The target is a bacterial hypoxanthine phosphoribosyltransferase.

Target sequence: MSSMREDVKEVLFSEDQLREKIREIGEQISRDYKDKDLLLVGILKGSVPFMADLLKEITIPCIMDFMAVSSYGNSSKTSGVVRILKDLDFEIENKHVLIVEDIIDSGITLSYLTDYLRGRGAESIEIAALLNKPEGRKVEISAKYIGFGVPDEFLVGYGLDYAEKYRNLPYIGILKEEVYK

Starting nanobody, numbered sequentially along the chain: DVQLVESGGGLVQAGGSLRLSCAASGFTLSSSYMYWGRQAPGKGREWVSGIFPYTDSRAYASSVKGRFTISRDNAKNTLYLQMNNLKPEDTALYYCVKGPENVFLWSFDDDKYAYWGQGTQVTVSS

Backbone model:
């Protein structure tokens, strides 16, 4: 049985690098949203580690919630759709919404969610993304806060998964090709 | 009753341009997920482009990105597709598509709940 680390080709961002970046982002958010009604919205499941650590670095009052979306319908077959599986517990009219996401790849999920939340009357909608992978973009979208740019590789750790595995690695790494082929 | 009427197709030489229009009735285009699809002979329906109602965000298939522009005129309840630098492989029957509520389509593999127009033919000669 190989350890999870043995499946990782290269550690891209260490736990310490992630911690420092998240502290910087949290400080920026605290300044930018001072005296605003801030709602953090994490996108399940990959954003959980980032949201948990980011929340502790925000020094102003805020509330948090989560949303879940899927590209699958009621069947096990991929249907090519995006739909909400878990919606927010709060009305968002007059709230400043900050979507918290682990990685921007195609931009489809984030574009869907920003459009949905705009239709529900959010005062403002911005994105905090730990990772930016622009090579995969299908929709133009920008994040107000970006942690790191990343190469076109298969990333795991710190919430990022392969078949639900590796999310619990405290760092972000590149998965070895022989593991996901 | 949802109706989608496409127009603006035709024969054009490679490198040329066309603008497709879709007159929509029976629903409000400004609050709907709208798309362009196409079908070449012997092929399945291809997702070409989509537009989000509230943010006006636009998505494109990689085969058309940079050449095609989806847009809409909410006052006229009309969807558009500006096609530039057309290639022979763009030859197809082009469809205006209205998606279901609360669901964004990024492929047409399971699209039985979407509304499709009759289509307008685009033929690109070499």

All structures and effects on binding described here are computed predictions, and none has been tested experimentally.

The first trial swaps R58I/N102Y/F104D, and the modelled interface deteriorates sharply. In CDR3 of the starting design, Asn102 hydrogen-bonds through its backbone to the target's Tyr112, while Phe104 rests against that tyrosine and pairs backbones with Val82. Arg58 only grazes the target's Val139. The variant has no reliable pose. Replacing an aromatic ring with a charge is a plausible cause, though the other swaps may contribute.

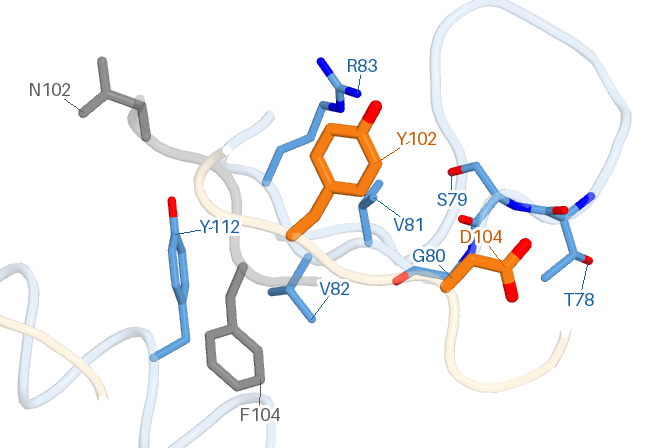
N102Y/F104D overlaid on the earlier pose near Val82 and Tyr112, with old side chains gray, new ones orange and target residues blue. Only one of the repeated predictions is pictured each time, with dashes for its possible hydrogen bonds; some don't hold up in repeat predictions, and the text doesn't count them.

With R58E/V103I/S107T, the modelled interface is essentially unchanged. Ile103 lies against the target's Val81 and Arg83 as valine did, and position 58 still skims Val139 despite its reversed charge. Thr107 trades a backbone hydrogen bond with the target's Gly80 for a side-chain bond to the backbone of Ser79. The starting sequence remains the working design.

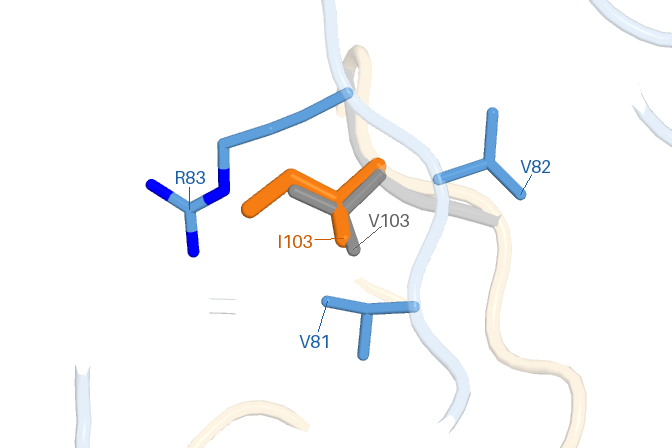
V103I beside the target's Val81, Val82 and Arg83.

Next comes Y33H/R58K/N102G, and the modelled interface improves. Gly102 keeps the bond to the target's Tyr112, which needs only the binder's backbone. In CDR1, His33 brushes Tyr112 and Asp115 where tyrosine packed on Tyr112, and Lys58 lightly touches the target's Val139 and Glu140. These contacts do not obviously explain the gain. All three swaps enter the working design.

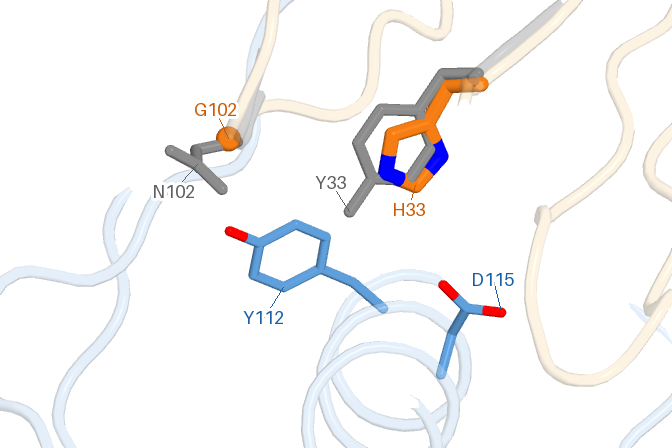
N102G/Y33H with the target's Tyr112 and Asp115.

Under F52G/V103I/F104L, the modelled interface deteriorates badly, leaving no dependable pose. Phe52 in CDR2 had covered the target's Ser111, Tyr112 and Asp115, and Phe104 had met Ile108 and Tyr112. Since V103I was tolerated earlier, suspicion falls on the loss of two rings from this helical surface.

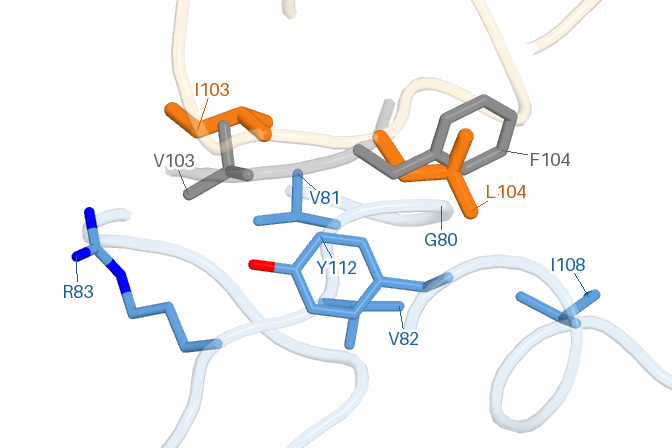
F104L/V103I near the target's Val81, Arg83, Ile108 and Tyr112.

The CDR2 swaps P53K/Y54T/D56G also make the modelled interface deteriorate sharply. Pro53 had leaned on the target's Asp115, and Tyr54 had bonded to it through the backbone while reaching Arg118 and Gly119. Asp56 had no lasting contact. With no convincing placement for the variant, the damage cannot be assigned to one swap.

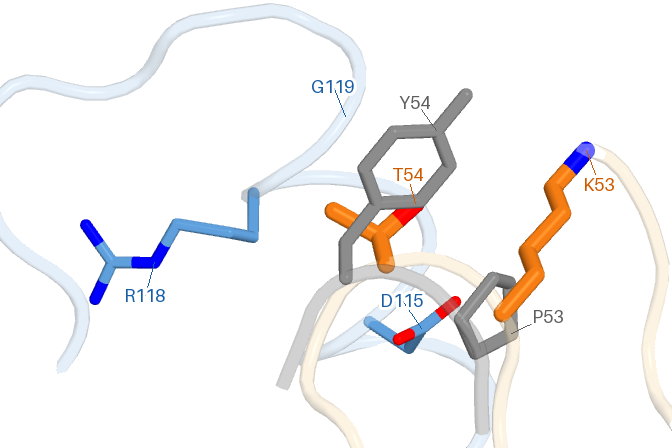
Y54T/P53K superimposed on the earlier pose, by the target's Asp115, Arg118 and Gly119.

F52K/F104V/W106H follows, and the modelled interface deteriorates severely. Besides both phenylalanines, this removes Trp106, which lay against the target's Ser79, Gly80 and Ile108 and paired backbones with Gly80. No trustworthy pose remains, probably because smaller or more polar side chains cannot replace so much aromatic surface.

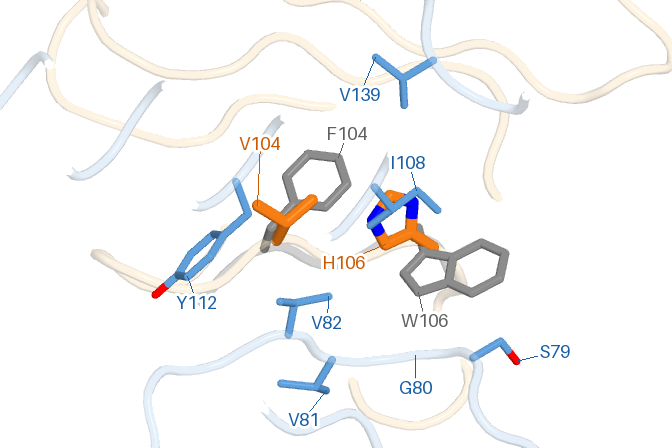
W106H/F104V placed on the earlier pose, near the target's Gly80, Val82, Ile108 and Tyr112.

With Y54T/S57L/P100A, the modelled interface improves. Thr54 gives up the target's Gly119 but keeps the backbone bond to Asp115 and packing on Asp115 and Arg118, so the tyrosine ring appears dispensable. Leu57 reaches the target's Ser111, where serine made no steady contact, while position 100 stays out of contact. Elsewhere, His33 settles against the target's Tyr112, and the binder's Leu105 and Tyr113 meet Val81. The added packing may explain the gain, and the whole set is carried forward.

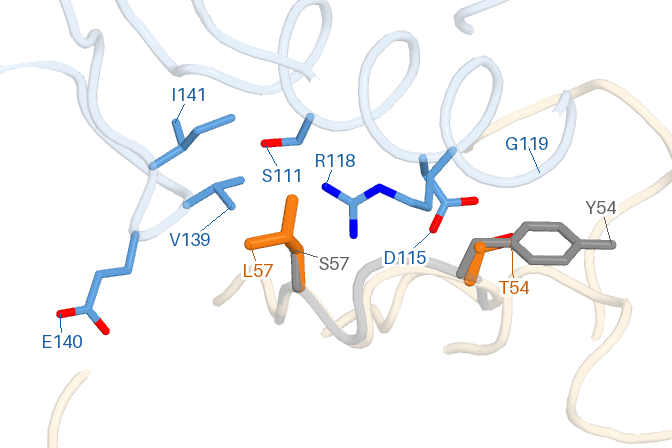
Y54T/S57L with the target's Ser111, Asp115 and Arg118.

The next trial makes D56G/L105A/A114V, and the modelled interface improves again. Gly56 grazes the target's Asp115 as aspartate did, and the binder's position 114 has no steady contact before or after. Ala105 largely lets go of the target's Val81, but Trp106 now packs there and Ser107 regains its backbone bond with Gly80. The smaller residue may let CDR3 settle, or removing a negative charge near Asp115 may help. All three swaps join the working design.

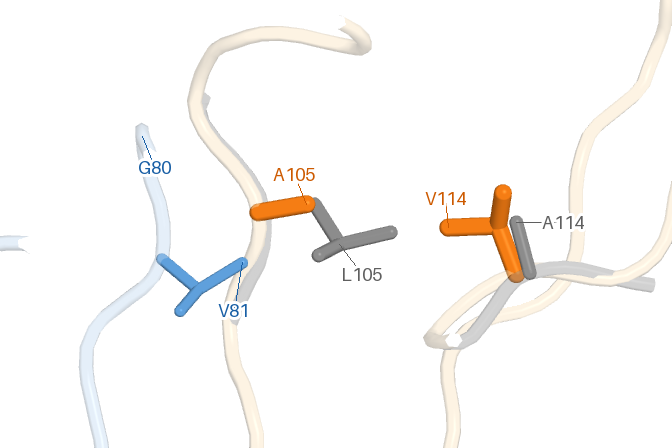
L105A/A114V with the target's Gly80 and Val81.

L29I/P53K/K112E leaves the modelled interface about level. The binder's positions 29 and 112 make no steady contact in either form. Lys53 only brushes the target's Asp115, where proline packed, and His33 loses its packing on the target's Tyr112. Nothing is kept. P53K, Y54T and D56G have now each been tolerated, suggesting that their joint failure depended on the combination or the surrounding sequence.

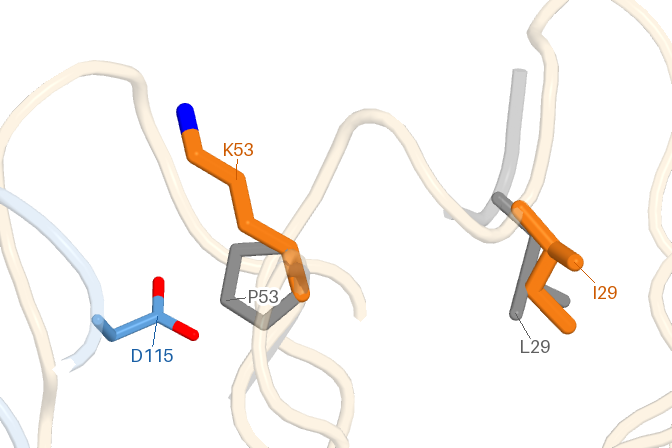
P53K/L29I with the target's Asp115.

The modelled interface also holds steady with L29I/S31D/P53K. Neither CDR1 position engages the target, and Lys53 again barely reaches Asp115, so opposite charges nearby bring no evident benefit. His33 and Val103 lose their packing on the target's Tyr112 and Arg83, respectively. The working design stays as it is.

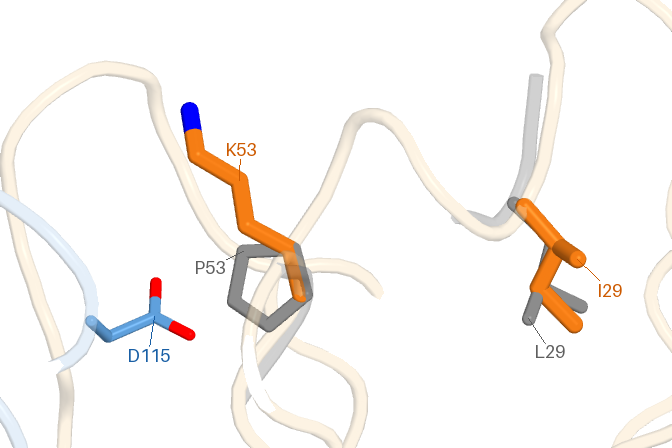
P53K/L29I shown with the target's Asp115.

With T55V/G56R/Y113F, the modelled interface deteriorates steeply and no credible pose emerges. Thr55 had packed on the target's Thr114 and Asp115, bonding to the aspartate through both backbone and hydroxyl. Valine has a similar shape but no hydroxyl, a likely liability beside a carboxylate. Bulk at position 56 or the change to the binder's Tyr113, which sat on Val81, could also matter.

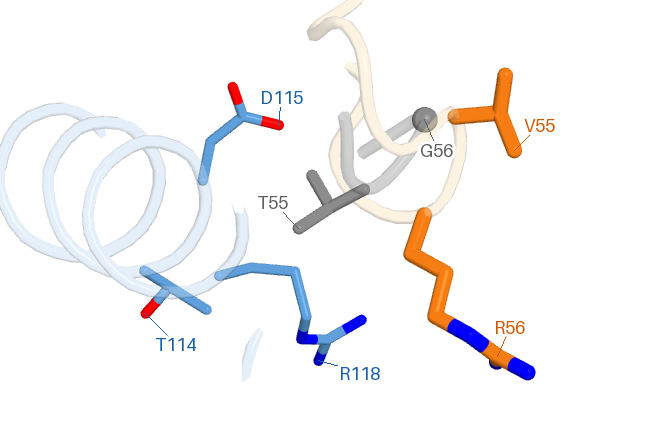
T55V/G56R overlaid on the earlier pose, beside the target's Thr114, Asp115 and Arg118.

F52Y/T55N/A59G makes the modelled interface deteriorate heavily, again without a reliable pose. Ala59 had only skimmed the target's Lys138 and Val139, whereas Phe52 and Thr55 both pressed on the helix at Asp115. Asparagine can donate a hydrogen bond, but perhaps not with threonine's geometry, and tyrosine adds a hydroxyl that needs room.

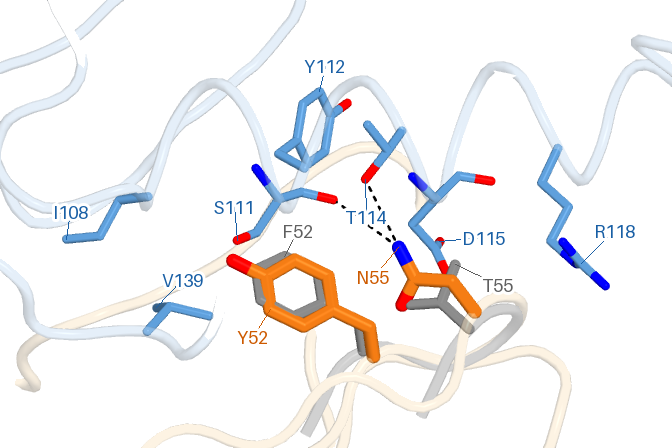
F52Y/T55N among the target's Ser111, Tyr112, Thr114 and Asp115.

After F52N/W106L/Y113E, the modelled interface deteriorates drastically. Phe52 had covered the helix, Trp106 had spanned the target's Tyr72, Gly80, Val81 and Ile108, and the binder's Tyr113 had rested on Val81. The variant cannot be placed with confidence, consistent with stripping aromatic packing from both loops.

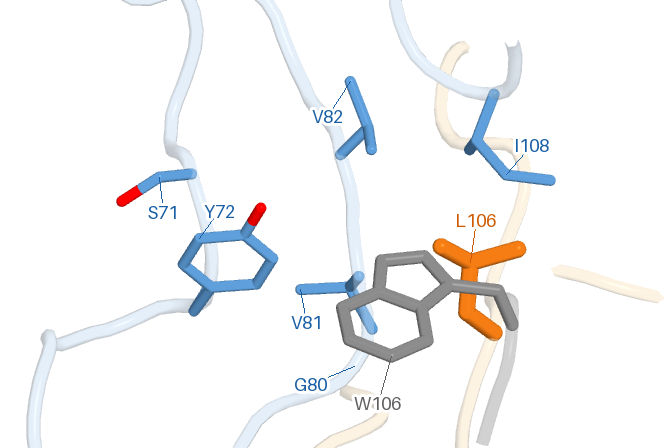
W106L laid onto the earlier pose, near the target's Tyr72, Gly80, Val81 and Ile108.

For H33L/T55E/V103D, the modelled interface deteriorates sharply and the pose is unresolved. Glu55 would put a negative charge where threonine bonded to the target's Asp115, and Asp103 another where valine packed on Val81 and Arg83. Either could be costly, as could changing His33 against the target's Tyr112.

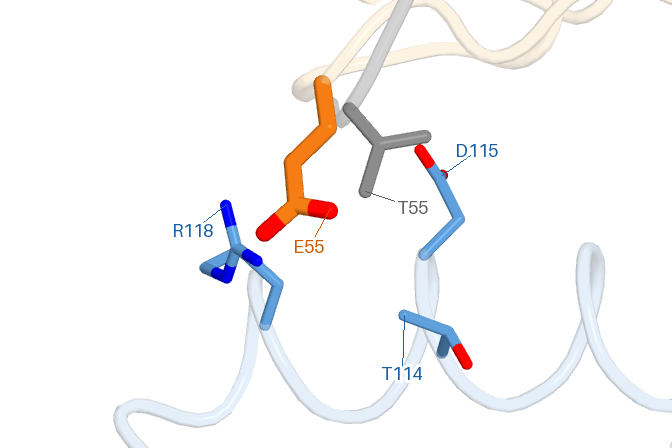
T55E superimposed on the earlier pose, by the target's Thr114, Asp115 and Arg118.

With V103L/F104L/W106L, the modelled interface deteriorates greatly, although a pose survives. The backbone bonds to the target's Val82 and Gly80 persist, and Leu104 and Leu106 both pack on Val82. However, position 103 loses the target's Val81, 104 loses Ile108, and 106 loses Tyr72 and Val81. The framework residues Tyr60 and Lys65 also lose hydrogen bonds to the backbone of the target's Lys138 and Arg137. Hydrophobicity alone seems insufficient here, with size and shape mattering too.

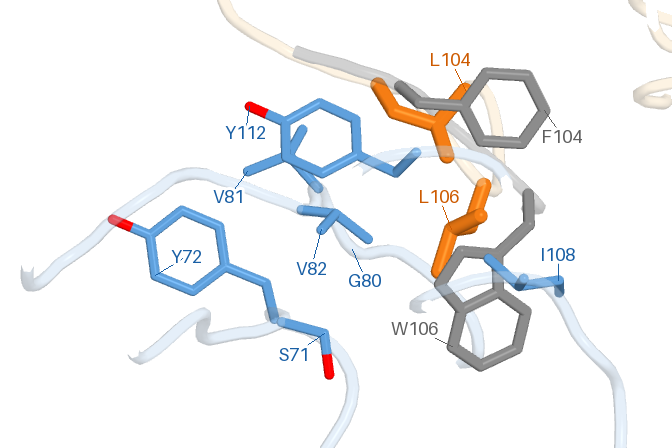
W106L/F104L near the target's Tyr72, Val81, Val82, Ile108 and Tyr112.

The modelled interface deteriorates badly under P53F/A59L/F104L, which yields no dependable pose. Larger side chains replace Pro53, against the target's Asp115, and Ala59, near Lys138 and Val139, so crowding is possible. Phe104's ring also leaves the target's Ile108 and Tyr112. Every variant lacking that ring has fared poorly, though always alongside other swaps.

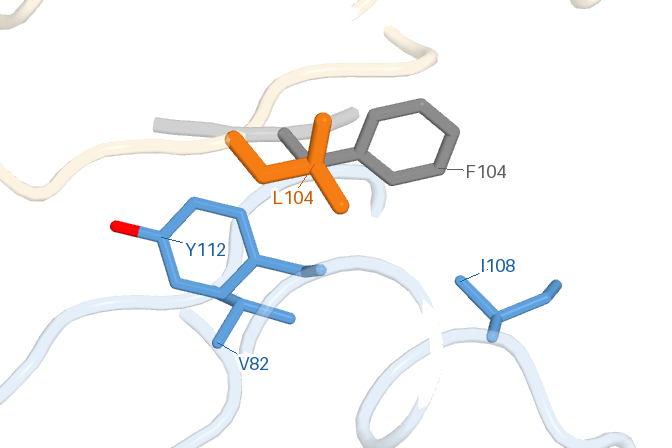
F104L with the target's Val82, Ile108 and Tyr112.

With F52Y/K58R/D110Y, the modelled interface deteriorates sharply. Tyr52 retains phenylalanine's contacts and adds a hydrogen bond to the backbone of the target's Ile108. Tyr110 packs on the target's Ser79, which aspartate only grazed, and Arg58 stays as peripheral as lysine. Ser107 loses its backbone bond with Gly80, but the contacts do not readily account for so large a decline.

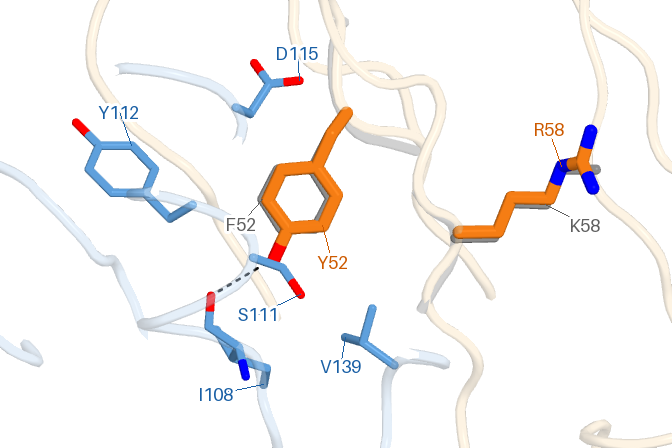
F52Y/K58R near the target's Ile108, Ser111, Tyr112, Asp115 and Val139.

The best design overall combines Y33H/Y54T/D56G/S57L/R58K/P100A/N102G/L105A/A114V. Its modelled interface is confidently predicted and greatly improved over the start.

Final sequence: DVQLVESGGGLVQAGGSLRLSCAASGFTLSSSHMYWGRQAPGKGREWVSGIFPTTGLKAYASSVKGRFTISRDNAKNTLYLQMNNLKPEDTALYYCVKGAEGVFAWSFDDDKYVYWGQGTQVTVSS

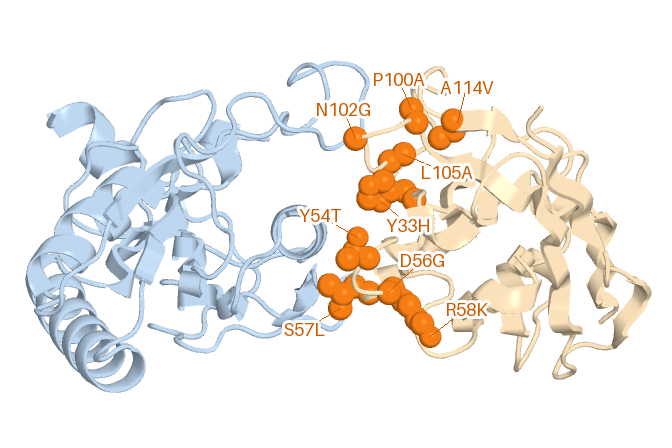
The final complex, with the target pale blue, the binder pale orange and side chains that differ from the start as orange spheres.

The predictions favor a binder that holds the target's helix from Ile108 to Arg118 together with the loop around Gly80 to Arg83. On the helix, they favor phenylalanine at binder position 52, over Ser111, Tyr112 and Asp115, and threonine at 55, offering its hydroxyl to Asp115. Toward the loop, they favor valine or isoleucine at 103 and large aromatics, Phe104 and Trp106, which also reach the helix at Ile108. Backbone bonds from 104, 106 and 107 secure this loop, while Tyr60 and Lys65 add bonds to the target's Lys138 and Arg137.

Around that core, the best model has smaller residues at binder positions 54, 56, 102 and 105, histidine at 33 and leucine at 57, although no swap was tested alone. Positions 29, 31 and 58 appear tolerant. The predictions argue against shrinking the core aromatics, adding a hydroxyl to Phe52, replacing Thr55, or putting acidic side chains at 55, 103 or 104.